Antibody Fv variants against a cyanobacterial anti-sigma factor antagonist

The starting design is an antibody Fv modelled against an anti-sigma factor antagonist from Cyanobacteriota. All structures and binding effects here are predictions, and experiments might show otherwise.

Target: MLTNLASPEISLVRLQGEFNASNAAALQTQLTSVVQSSIPSTVLVDMEKVNFLDSAGLMALVSAMSLAHRLNRRFSLCGVSPSIRIIFEITQLDRVFELFETRAEFEALLS

Starting design: VH: EVQLVESGGGLVQPGGSLRLSCAASGFTISDKLMSWVRQAPGKGLEWVASIRVDNGDTDYADSVKGRFTISADTSKNTAYLQMNSLRAEDTAVYYCARTNIYMRVILLWGQGTLVTVSS VL: DIQMTQSPSSLSASVGDRVTITCRASQDILYRLAWYQQKPGKAPKLLIYSYKYLKSGVPSRFSGSGSGTDFTLTISSLQPEDFATYYCQQGFDRLLTFGQGTKVEIK

The predicted pose of the binder on its target:
């Protein structure tokens, strides 16, 4: 289930459950919609409750990040579990995404 | 209050050993990347070592490999730097640091502890 | 190792001046560049992360810019409290490395 929260500083998206080829297109559509409609120029995707992500799900995140950067918007992730972290590491996308350990860490840095 | 407090610095002779401690308060280190960064008098910052506390992965600067060991004790919420075979060039203020595990940005620095290696 | 080269090593400037400090990485580090400020006798403080975002509480006269290998810290109007040494640091690989530092002195 996806939750979209708008604030004066952040558009927060809370993902939960599993993301794979069967729902990656729907994930990409929702994320790109949030990116396109963000009134603050920052989108934060909270993955704390994501328990499965394969390459199809990861590519939906890449597509949203690429759109955000084209629109000069910040795209950040937080709360990636250790098991999910592995797919970011083997693809080296952990170097490309802006990743925070927790939502609280992101908020503490936000100016 | 979130802070890091280093201890264990002091005067030691070349060839000697010293163990630094870094006590964290206001957060738990169990899933953090903890680092040591040193600064010789009048010189710049030099990263020394890091540990991913959750899995025990470590990395060391070439200048300290084989002589220094970074470790953590989650029950005491404390990171350590064991320094063996100390040399004069190891003289520095040693800072403990909490580092973001992905971006490797230092989010929190301790106050530092001075290690002097001299005859 | 990824080497970080700062320029200049030191500078003197007047209050109100625009100051720029550059940092060059020996390879592409994407956005993974941080800037720290250190005053004499104190621990460093984070100023800027992800090459351009100010840490909470950092005055807006500080800004970061750059791409890939070349990064710049700018102080738009130097204040007396900005006397310090500034360090860049790459976070791209597992071996954190710092630039050698830039000492900023106020005339």
């Amino acid at each position: 289930m996806l939750t979209n929260l708008a604030s004066p500083e952040i558009s927060l998206v809370r993902l939960q459950g599993e993301f794979n080829a069967s729902n990656a297109a729907a994930l990409q559509t929702q994320l790109t919609s949030v990116v396109q409609s963000s009134i603050p120029s920052t989108v934060l995707v909270d993955m704390e409750k994501v328990n499965f992500l394969d390459s199809a799900g990861l590519m939906a995140l890449v597509s949203a990040m690429s759109l955000a950067h084209r629109l000069n918007r910040r795209f950040s992730l937080c709360g990636v579990s250790p098991s999910i972290r592995i797919i970011f590491e083997i693809t080296q996308l952990d170097r490309v995404f802006e990743l925070f350990e927790t939502r609280a860490e992101f908020e503490a840095l936000l100016s | 209050e979130v802070q890091l407090v280093e201890s264990g610095g002091g005067l030691v002779q070349p060839g000697g050993s010293l163990r630094l401690s870094c006590a964290a308060s206001g957060f738990t280190i169990s899933d953090k990347l903890m680092s040591w960064v040193r600064q010789a008098p009048g010189k710049g910052l030099e990263w020394v070592a890091s540990i991913r506390v959750d899995n025990g992965d470590t990395d060391y600067a070439d200048s300290v490999k084989g002589r220094f060991t970074i470790s953590a004790d989650t029950s005491k919420n404390t990171a350590y730097l064991q320094m063996n075979s100390l040399r004069a060039e190891d003289t520095a203020v040693y800072y403990c640091a909490r580092t973001n595990i992905y971006m490797r940005v230092i989010l929190l620095w301790g106050q530092g502890t001075l290690v002097t290696v001299s005859s | 190792d990824i080497q970080m080269t700062q320029s200049p090593s030191s500078l003197s400037a007047s209050v109100g001046d625009r100051v720029t400090i550059t940092c060059r990485a020996s390879q592409d580090i994407l956005y993974r560049l941080a800037w720290y400020q250190q005053k004499p006798g104190k621990a460093p403080k984070l100023l800027i992360y992800s090459y351009k975002y100010l840490k909470s509480g950092v005055p807006s006269r500080f800004s970061g810019s750059g791409s890939g290998t070349d990064f710049t810290l700018t102080i738009s109007s130097l204040q007396p409290e900005d006397f310090a040494t500034y360090y860049c640091q790459q976070g791209f690989d597992r071996l954190l490395t710092f630039g050698q530092g830039t000492k900023v002195e106020i005339k």

Numbering is sequential along each chain, not by an antibody scheme. The third heavy-chain loop lies along target Glu98 to Glu101, while heavy-chain Arg52 and Asp54 form salt bridges with target Glu89 and Arg85. Light-chain residues 30 to 32 cover target Asp94 to Glu98, and light-chain Tyr49, a framework residue, reaches target Arg74, Phe100 and Leu109. This is the first working design, and each candidate is built on the working design of the moment.

Predicted affinity decreases sharply after changing heavy-chain isoleucine 101 and tyrosine 102 to tryptophan and light-chain arginine 32 to aspartate. The larger ring at 102 shifts from target Phe100 and Glu101 toward Val80 and Phe88. The aspartate loses arginine's hydrogen bonds to the backbone of target Asp94 and Arg95.

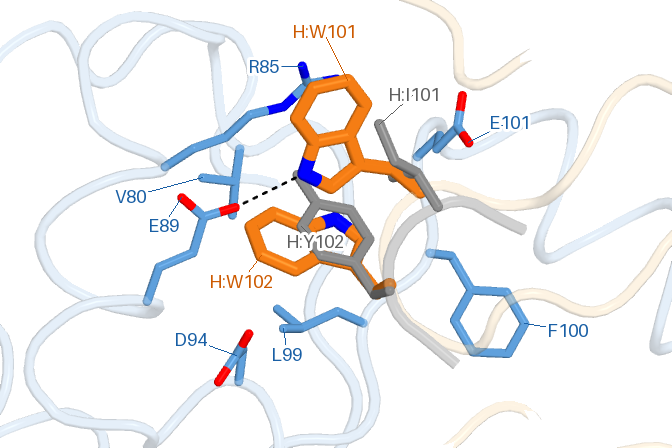
Heavy-chain isoleucine 101 and tyrosine 102 to tryptophan near target Arg85 and Phe100, with old side chains gray, new ones orange and target residues blue. In every panel, a dashed line is a polar contact in that particular model; only those that persist from model to model count as bonds in the text.

Binding after changing heavy-chain asparagine 100 to aspartate and light-chain serine 50 to threonine is predicted to be much reduced. Threonine keeps the hydrogen bond to target Glu98. Aspartate, however, trades a hydrogen bond to target Glu105 for a negative charge beside Glu101 and Glu105, making repulsion a likely cause.

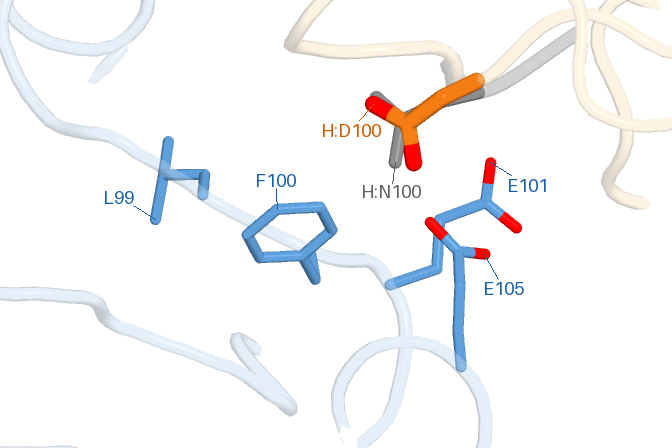
Heavy-chain asparagine 100 to aspartate, near target Glu101 and Glu105.

Between the working design and a candidate changing light-chain tyrosine 31 to phenylalanine and phenylalanine 92 to tyrosine, the better predicted binder is the candidate. Light-chain Phe31 loses its backbone hydrogen bonds to the target but still lies against target Val96, Phe97 and Glu98, suggesting that the ring matters more than the hydroxyl. Light-chain Tyr92 keeps its packing on target Arg95 and adds a hydrogen bond. Both changes are carried forward.

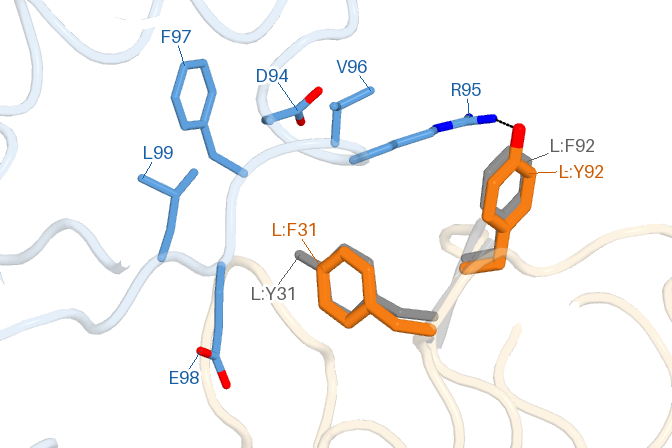
Light-chain tyrosine 31 to phenylalanine and phenylalanine 92 to tyrosine, near target Arg95 to Glu98.

Changing light-chain tyrosine 53 to glutamine, leucine 54 to isoleucine and tyrosine 92 to lysine is computed to be unfavorable. Glutamine gains a hydrogen bond to target Arg74, and the isoleucine backbone gains one to target Ser111. Lysine only grazes the like-charged target Arg95, and the lost ring contact may outweigh those gains.

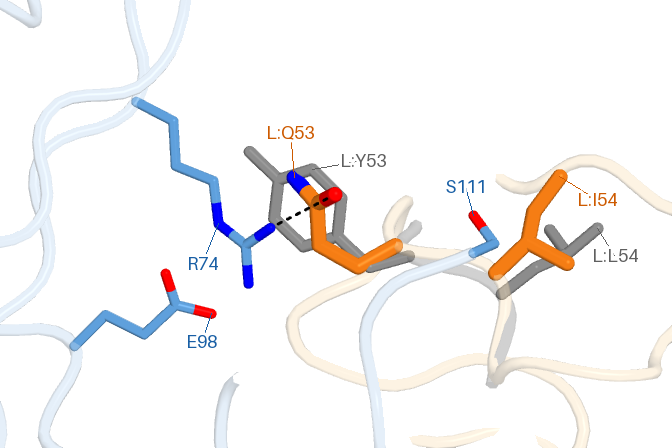
Light-chain tyrosine 53 to glutamine and leucine 54 to isoleucine, near target Arg74 and Ser111.

With heavy-chain arginine 52 changed to glutamine and aspartate 54 to tyrosine, predicted binding stays level. The salt bridges to target Glu89 and Arg85 disappear. Possibly in compensation, a positive charge near target Arg85 is removed, the tyrosine meets target Pro82, and heavy-chain Lys32 pairs with target Glu101. Neither change is kept.

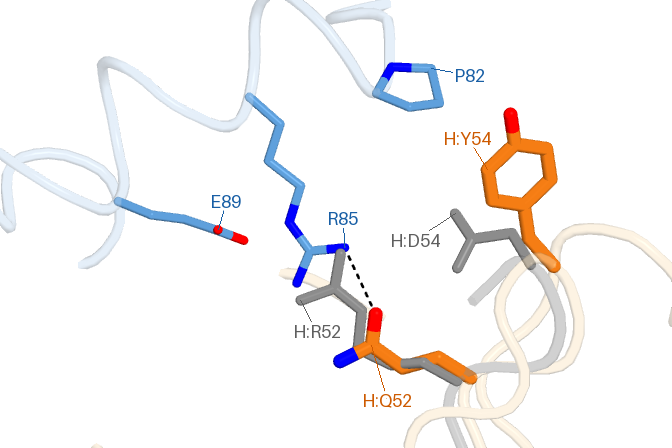
Heavy-chain arginine 52 to glutamine and aspartate 54 to tyrosine, near target Pro82, Arg85 and Glu89.

Modelled affinity decreases greatly after changing light-chain tyrosine 49 to serine and serines 50 and 56 to leucine. The small serine loses contact with target Arg74 and Phe100, and leucine at 50 cannot hydrogen-bond to target Glu98. The backbone bond from position 56 slips from target Leu109 to Ala108.

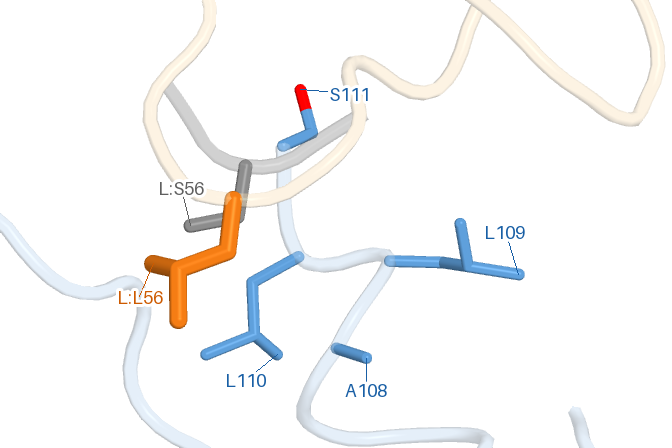
Light-chain serine 56 to leucine, near target Ala108 and Leu109.

Binding after changing heavy-chain tyrosine 102 to serine and light-chain tyrosine 53 to lysine is expected to be far weaker. Serine still hydrogen-bonds to target Arg85, but of the ring's broad packing only the contact with target Leu99 survives. Lysine brings a like charge close to target Arg74, probably adding to the cost.

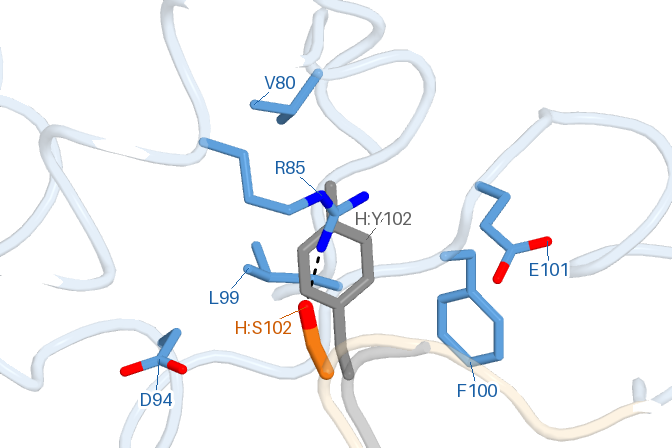
Heavy-chain tyrosine 102 to serine, near target Arg85, Leu99 and Phe100.

Against a candidate changing light-chain phenylalanine 31 to glycine and tyrosine 49 to arginine, the working design is by far the better predicted binder. The rings that covered target Val96 to Glu98, Phe100 and Leu109 are gone. The candidate cannot be placed reliably on the target, so its new contacts are unknown.

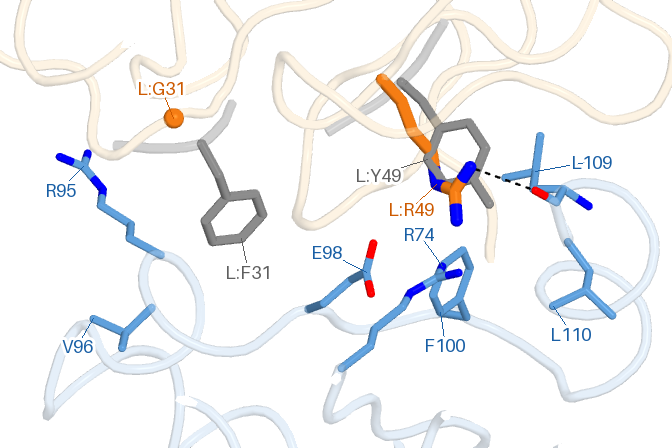
Light-chain phenylalanine 31 to glycine and tyrosine 49 to arginine, with target Arg74, Val96 and Phe100.

Changing heavy-chain threonine 99 to asparagine and leucine 107 to tyrosine is predicted to be neutral. Position 99 remains marginal to target Glu101. Tyrosine preserves leucine's packing on target Glu105 and Leu109, and its added hydrogen bond to Glu105 brings no evident benefit. The working design stands.

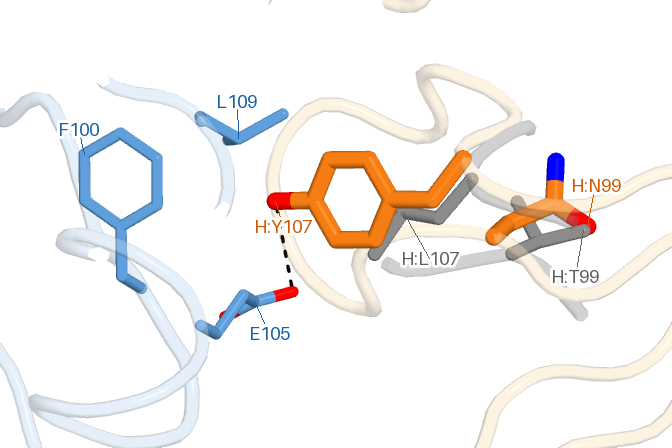
Heavy-chain threonine 99 to asparagine and leucine 107 to tyrosine, near target Glu105 and Leu109.

With light-chain serine 50 changed to aspartate and serine 56 to tyrosine, computed binding falls steeply. Tyrosine keeps the backbone bond to target Leu109 and adds packing on Leu110 and Ser111. Aspartate replaces a hydrogen bond to target Glu98 with likely repulsion, and light-chain Phe31 loses contact with target Phe97 and Glu98.

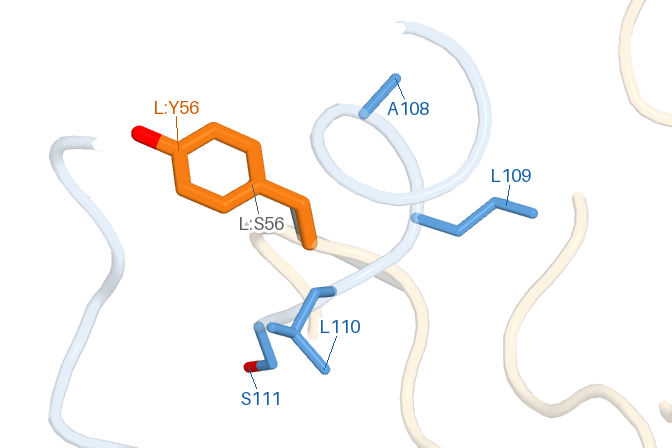
Light-chain serine 56 to tyrosine, near target Leu109 to Ser111.

Predicted affinity decreases sharply after changing heavy-chain threonine 99 to isoleucine, light-chain arginine 32 to lysine and light-chain tyrosine 53 to aspartate. Isoleucine hardly engages the target, and lysine keeps the bond to the backbone of target Asp94 but not Arg95. Aspartate forms a salt bridge with target Arg74, yet gives up ring packing and sits near the negative target Glu98.

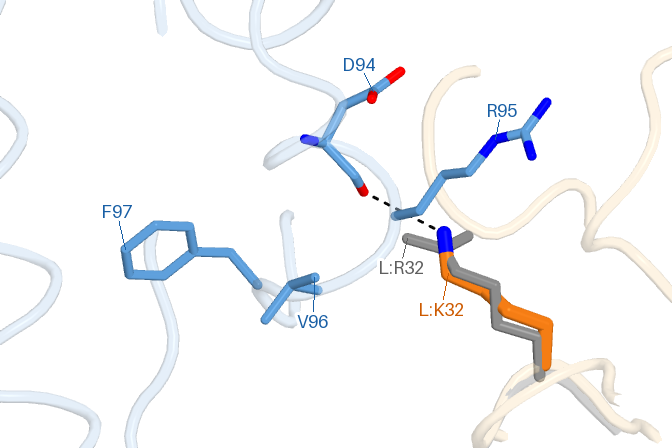
Light-chain arginine 32 to lysine, near target Asp94 and Arg95.

Binding after changing heavy-chain lysine 32 to methionine and light-chain tyrosine 53 to aspartate is modelled as greatly reduced. Methionine loses only a faint contact with target Glu101. Aspartate again lies near both target Arg74 and Glu98, while light-chain Tyr49 leaves target Phe100. The repeated loss points toward the aspartate without isolating it.

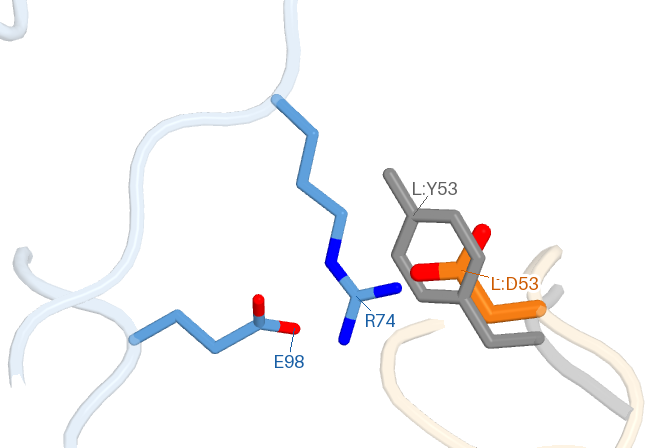
Light-chain tyrosine 53 to aspartate, near target Arg74 and Glu98.

Between the working design and a candidate changing heavy-chain lysine 32 to histidine, heavy-chain asparagine 100 to methionine and light-chain serine 56 to lysine, neither is predicted to bind better. Histidine makes no lasting contact, and the new lysine keeps the backbone bond to target Leu109. Methionine exchanges a hydrogen bond for packing on target Phe100, Glu105 and Leu109, perhaps offsetting contacts lost nearby. These changes are not retained.

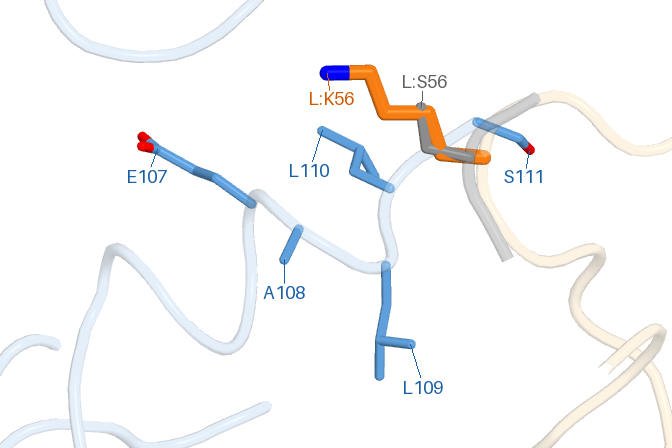
Light-chain serine 56 to lysine, near target Ala108 to Ser111.

Changing heavy-chain aspartate 54 to asparagine, heavy-chain threonine 99 to isoleucine and light-chain tyrosine 53 to asparagine is computed to be strongly unfavorable. The salt bridge to target Arg85 is lost, and isoleucine stays peripheral. Light-chain Asn53 hydrogen-bonds to target Glu98 instead of resting on target Arg74. Since an earlier candidate tolerated losing that bridge, the missing ring is the likelier cause.

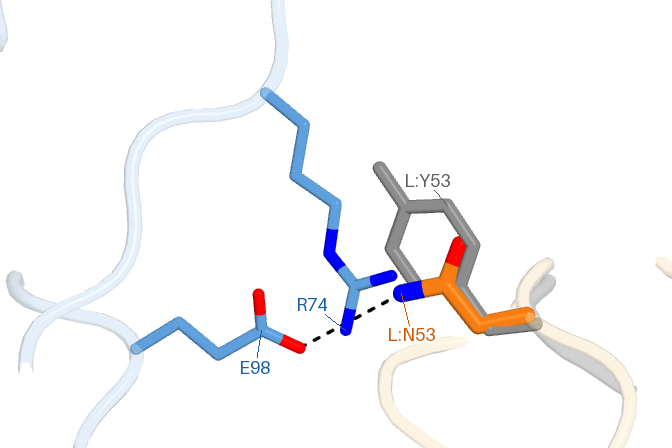
Light-chain tyrosine 53 to asparagine, near target Arg74 and Glu98.

With heavy-chain isoleucine 101 changed to methionine, heavy-chain methionine 103 to leucine and light-chain arginine 32 to lysine, predicted binding rises. The longer, flexible methionine reaches target Arg85 while holding Glu101. Leucine packs against target Glu98 as well as Phe100, and lysine preserves the bonds to the backbone of target Asp94 and Arg95. Broader packing plausibly explains the gain, and all three changes are carried forward.

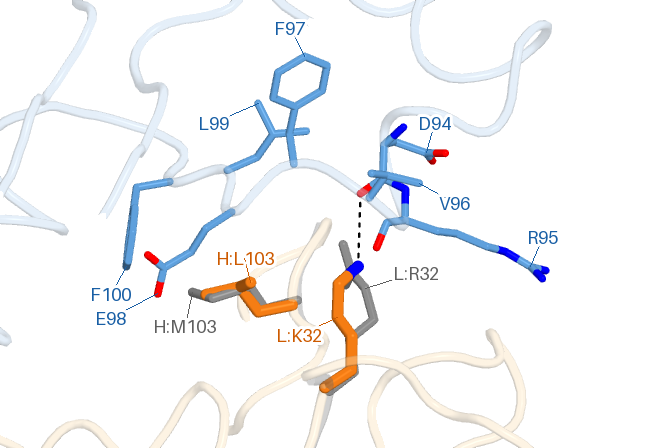
Light-chain arginine 32 to lysine and heavy-chain methionine 103 to leucine, near target Asp94 to Phe100.

Expected affinity decreases greatly after changing heavy-chain leucine 103 to isoleucine, light-chain phenylalanine 31 to proline and light-chain tyrosine 49 to glycine. Isoleucine keeps leucine's contacts, but proline has no stable contact and glycine merely brushes target Leu109. Removing the two rings probably accounts for much of the loss.

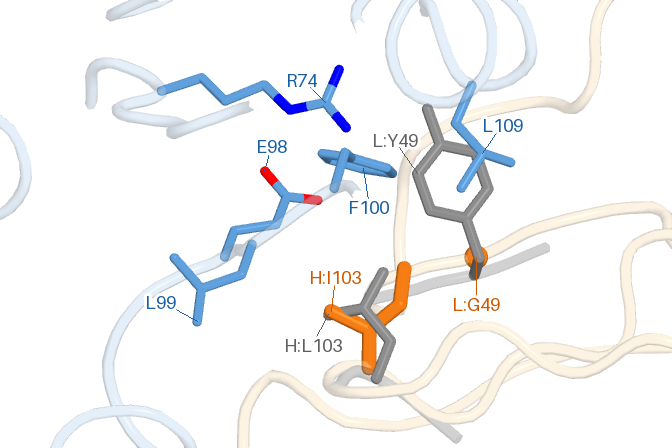
Heavy-chain leucine 103 to isoleucine and light-chain tyrosine 49 to glycine, near target Phe100 and Leu109.

Binding after changing heavy-chain leucine 107 to aspartate and light-chain phenylalanine 31 to leucine is predicted to be much reduced. The short, charged aspartate gives up packing on target Glu105 and Leu109. The new leucine scarcely reaches target Val96, suggesting that hydrophobicity alone does not replace a flat ring.

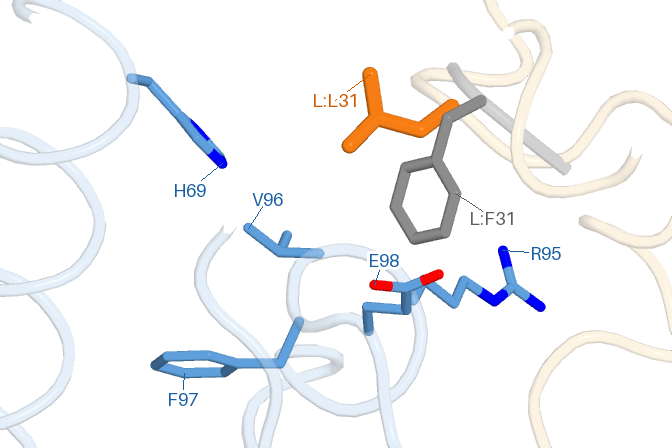
Light-chain phenylalanine 31 to leucine, near target Val96 to Glu98.

Against a candidate returning heavy-chain methionine 101 to isoleucine and light-chain phenylalanine 31 to tyrosine, the working design is the better predicted binder. Isoleucine no longer reaches target Arg85. Tyrosine hydrogen-bonds to the target backbone from Val96 to Glu98 but stops packing on Phe97. At least one reversal appears costly, though their effects cannot be separated.

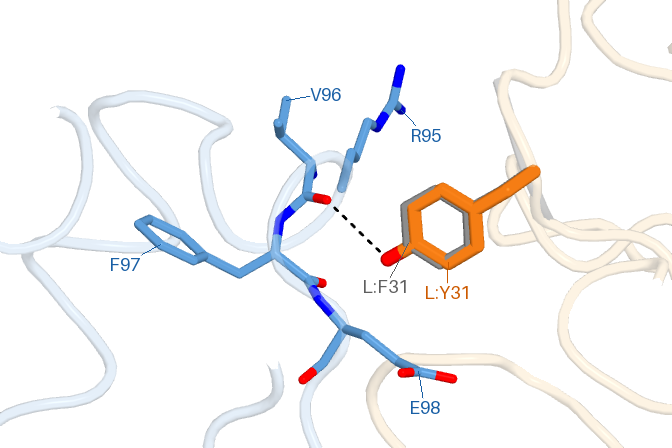
Light-chain phenylalanine 31 to tyrosine, near target Val96 to Glu98.

The best design overall carries heavy-chain Met101 and Leu103 with light-chain Phe31, Lys32 and Tyr92. It is predicted to bind far better than the starting design, and its interface is modelled with confidence.

Final design: VH: EVQLVESGGGLVQPGGSLRLSCAASGFTISDKLMSWVRQAPGKGLEWVASIRVDNGDTDYADSVKGRFTISADTSKNTAYLQMNSLRAEDTAVYYCARTNMYLRVILLWGQGTLVTVSS VL: DIQMTQSPSSLSASVGDRVTITCRASQDILFKLAWYQQKPGKAPKLLIYSYKYLKSGVPSRFSGSGSGTDFTLTISSLQPEDFATYYCQQGYDRLLTFGQGTKVEIK

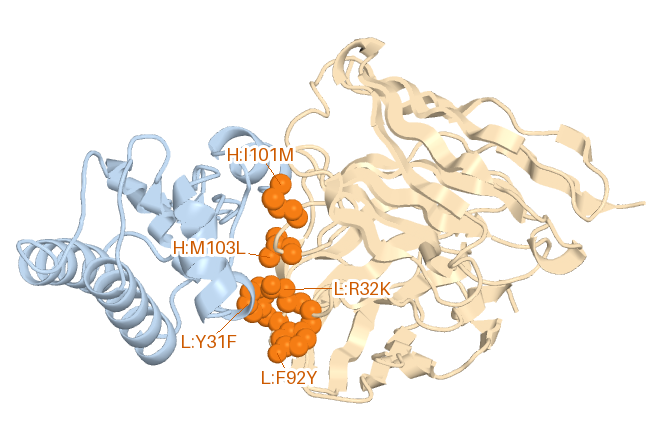
The final complex, with the target pale blue, the binder pale orange and side chains that differ from the start as orange spheres.

The predictions favor broad packing along target Arg95 to Glu101 and on the flanking Arg74, Arg85 and Leu109. Aromatic rings carry much of it: heavy-chain Tyr102 on target Arg85 and Leu99 to Glu101, light-chain Phe31 on target Val96 to Glu98, light-chain Tyr49 on target Phe100 and Leu109, and light-chain Tyr53 and Tyr92 on target Arg74 and Arg95, respectively. Around these they favor methionine at heavy-chain 101, leucine at 103 and leucine or tyrosine at 107, with a small hydrogen-bond donor at light-chain 50 and a long, positive donor at light-chain 32.

They disfavor replacing those rings with smaller or charged side chains, and placing aspartate near target Glu98, Glu101 or Glu105, even where a salt bridge results. Extra hydrogen bonds do not reliably make up for lost packing, while heavy-chain 52 and 54 appear more adaptable. Because every candidate combines changes, these preferences for individual positions remain inferences.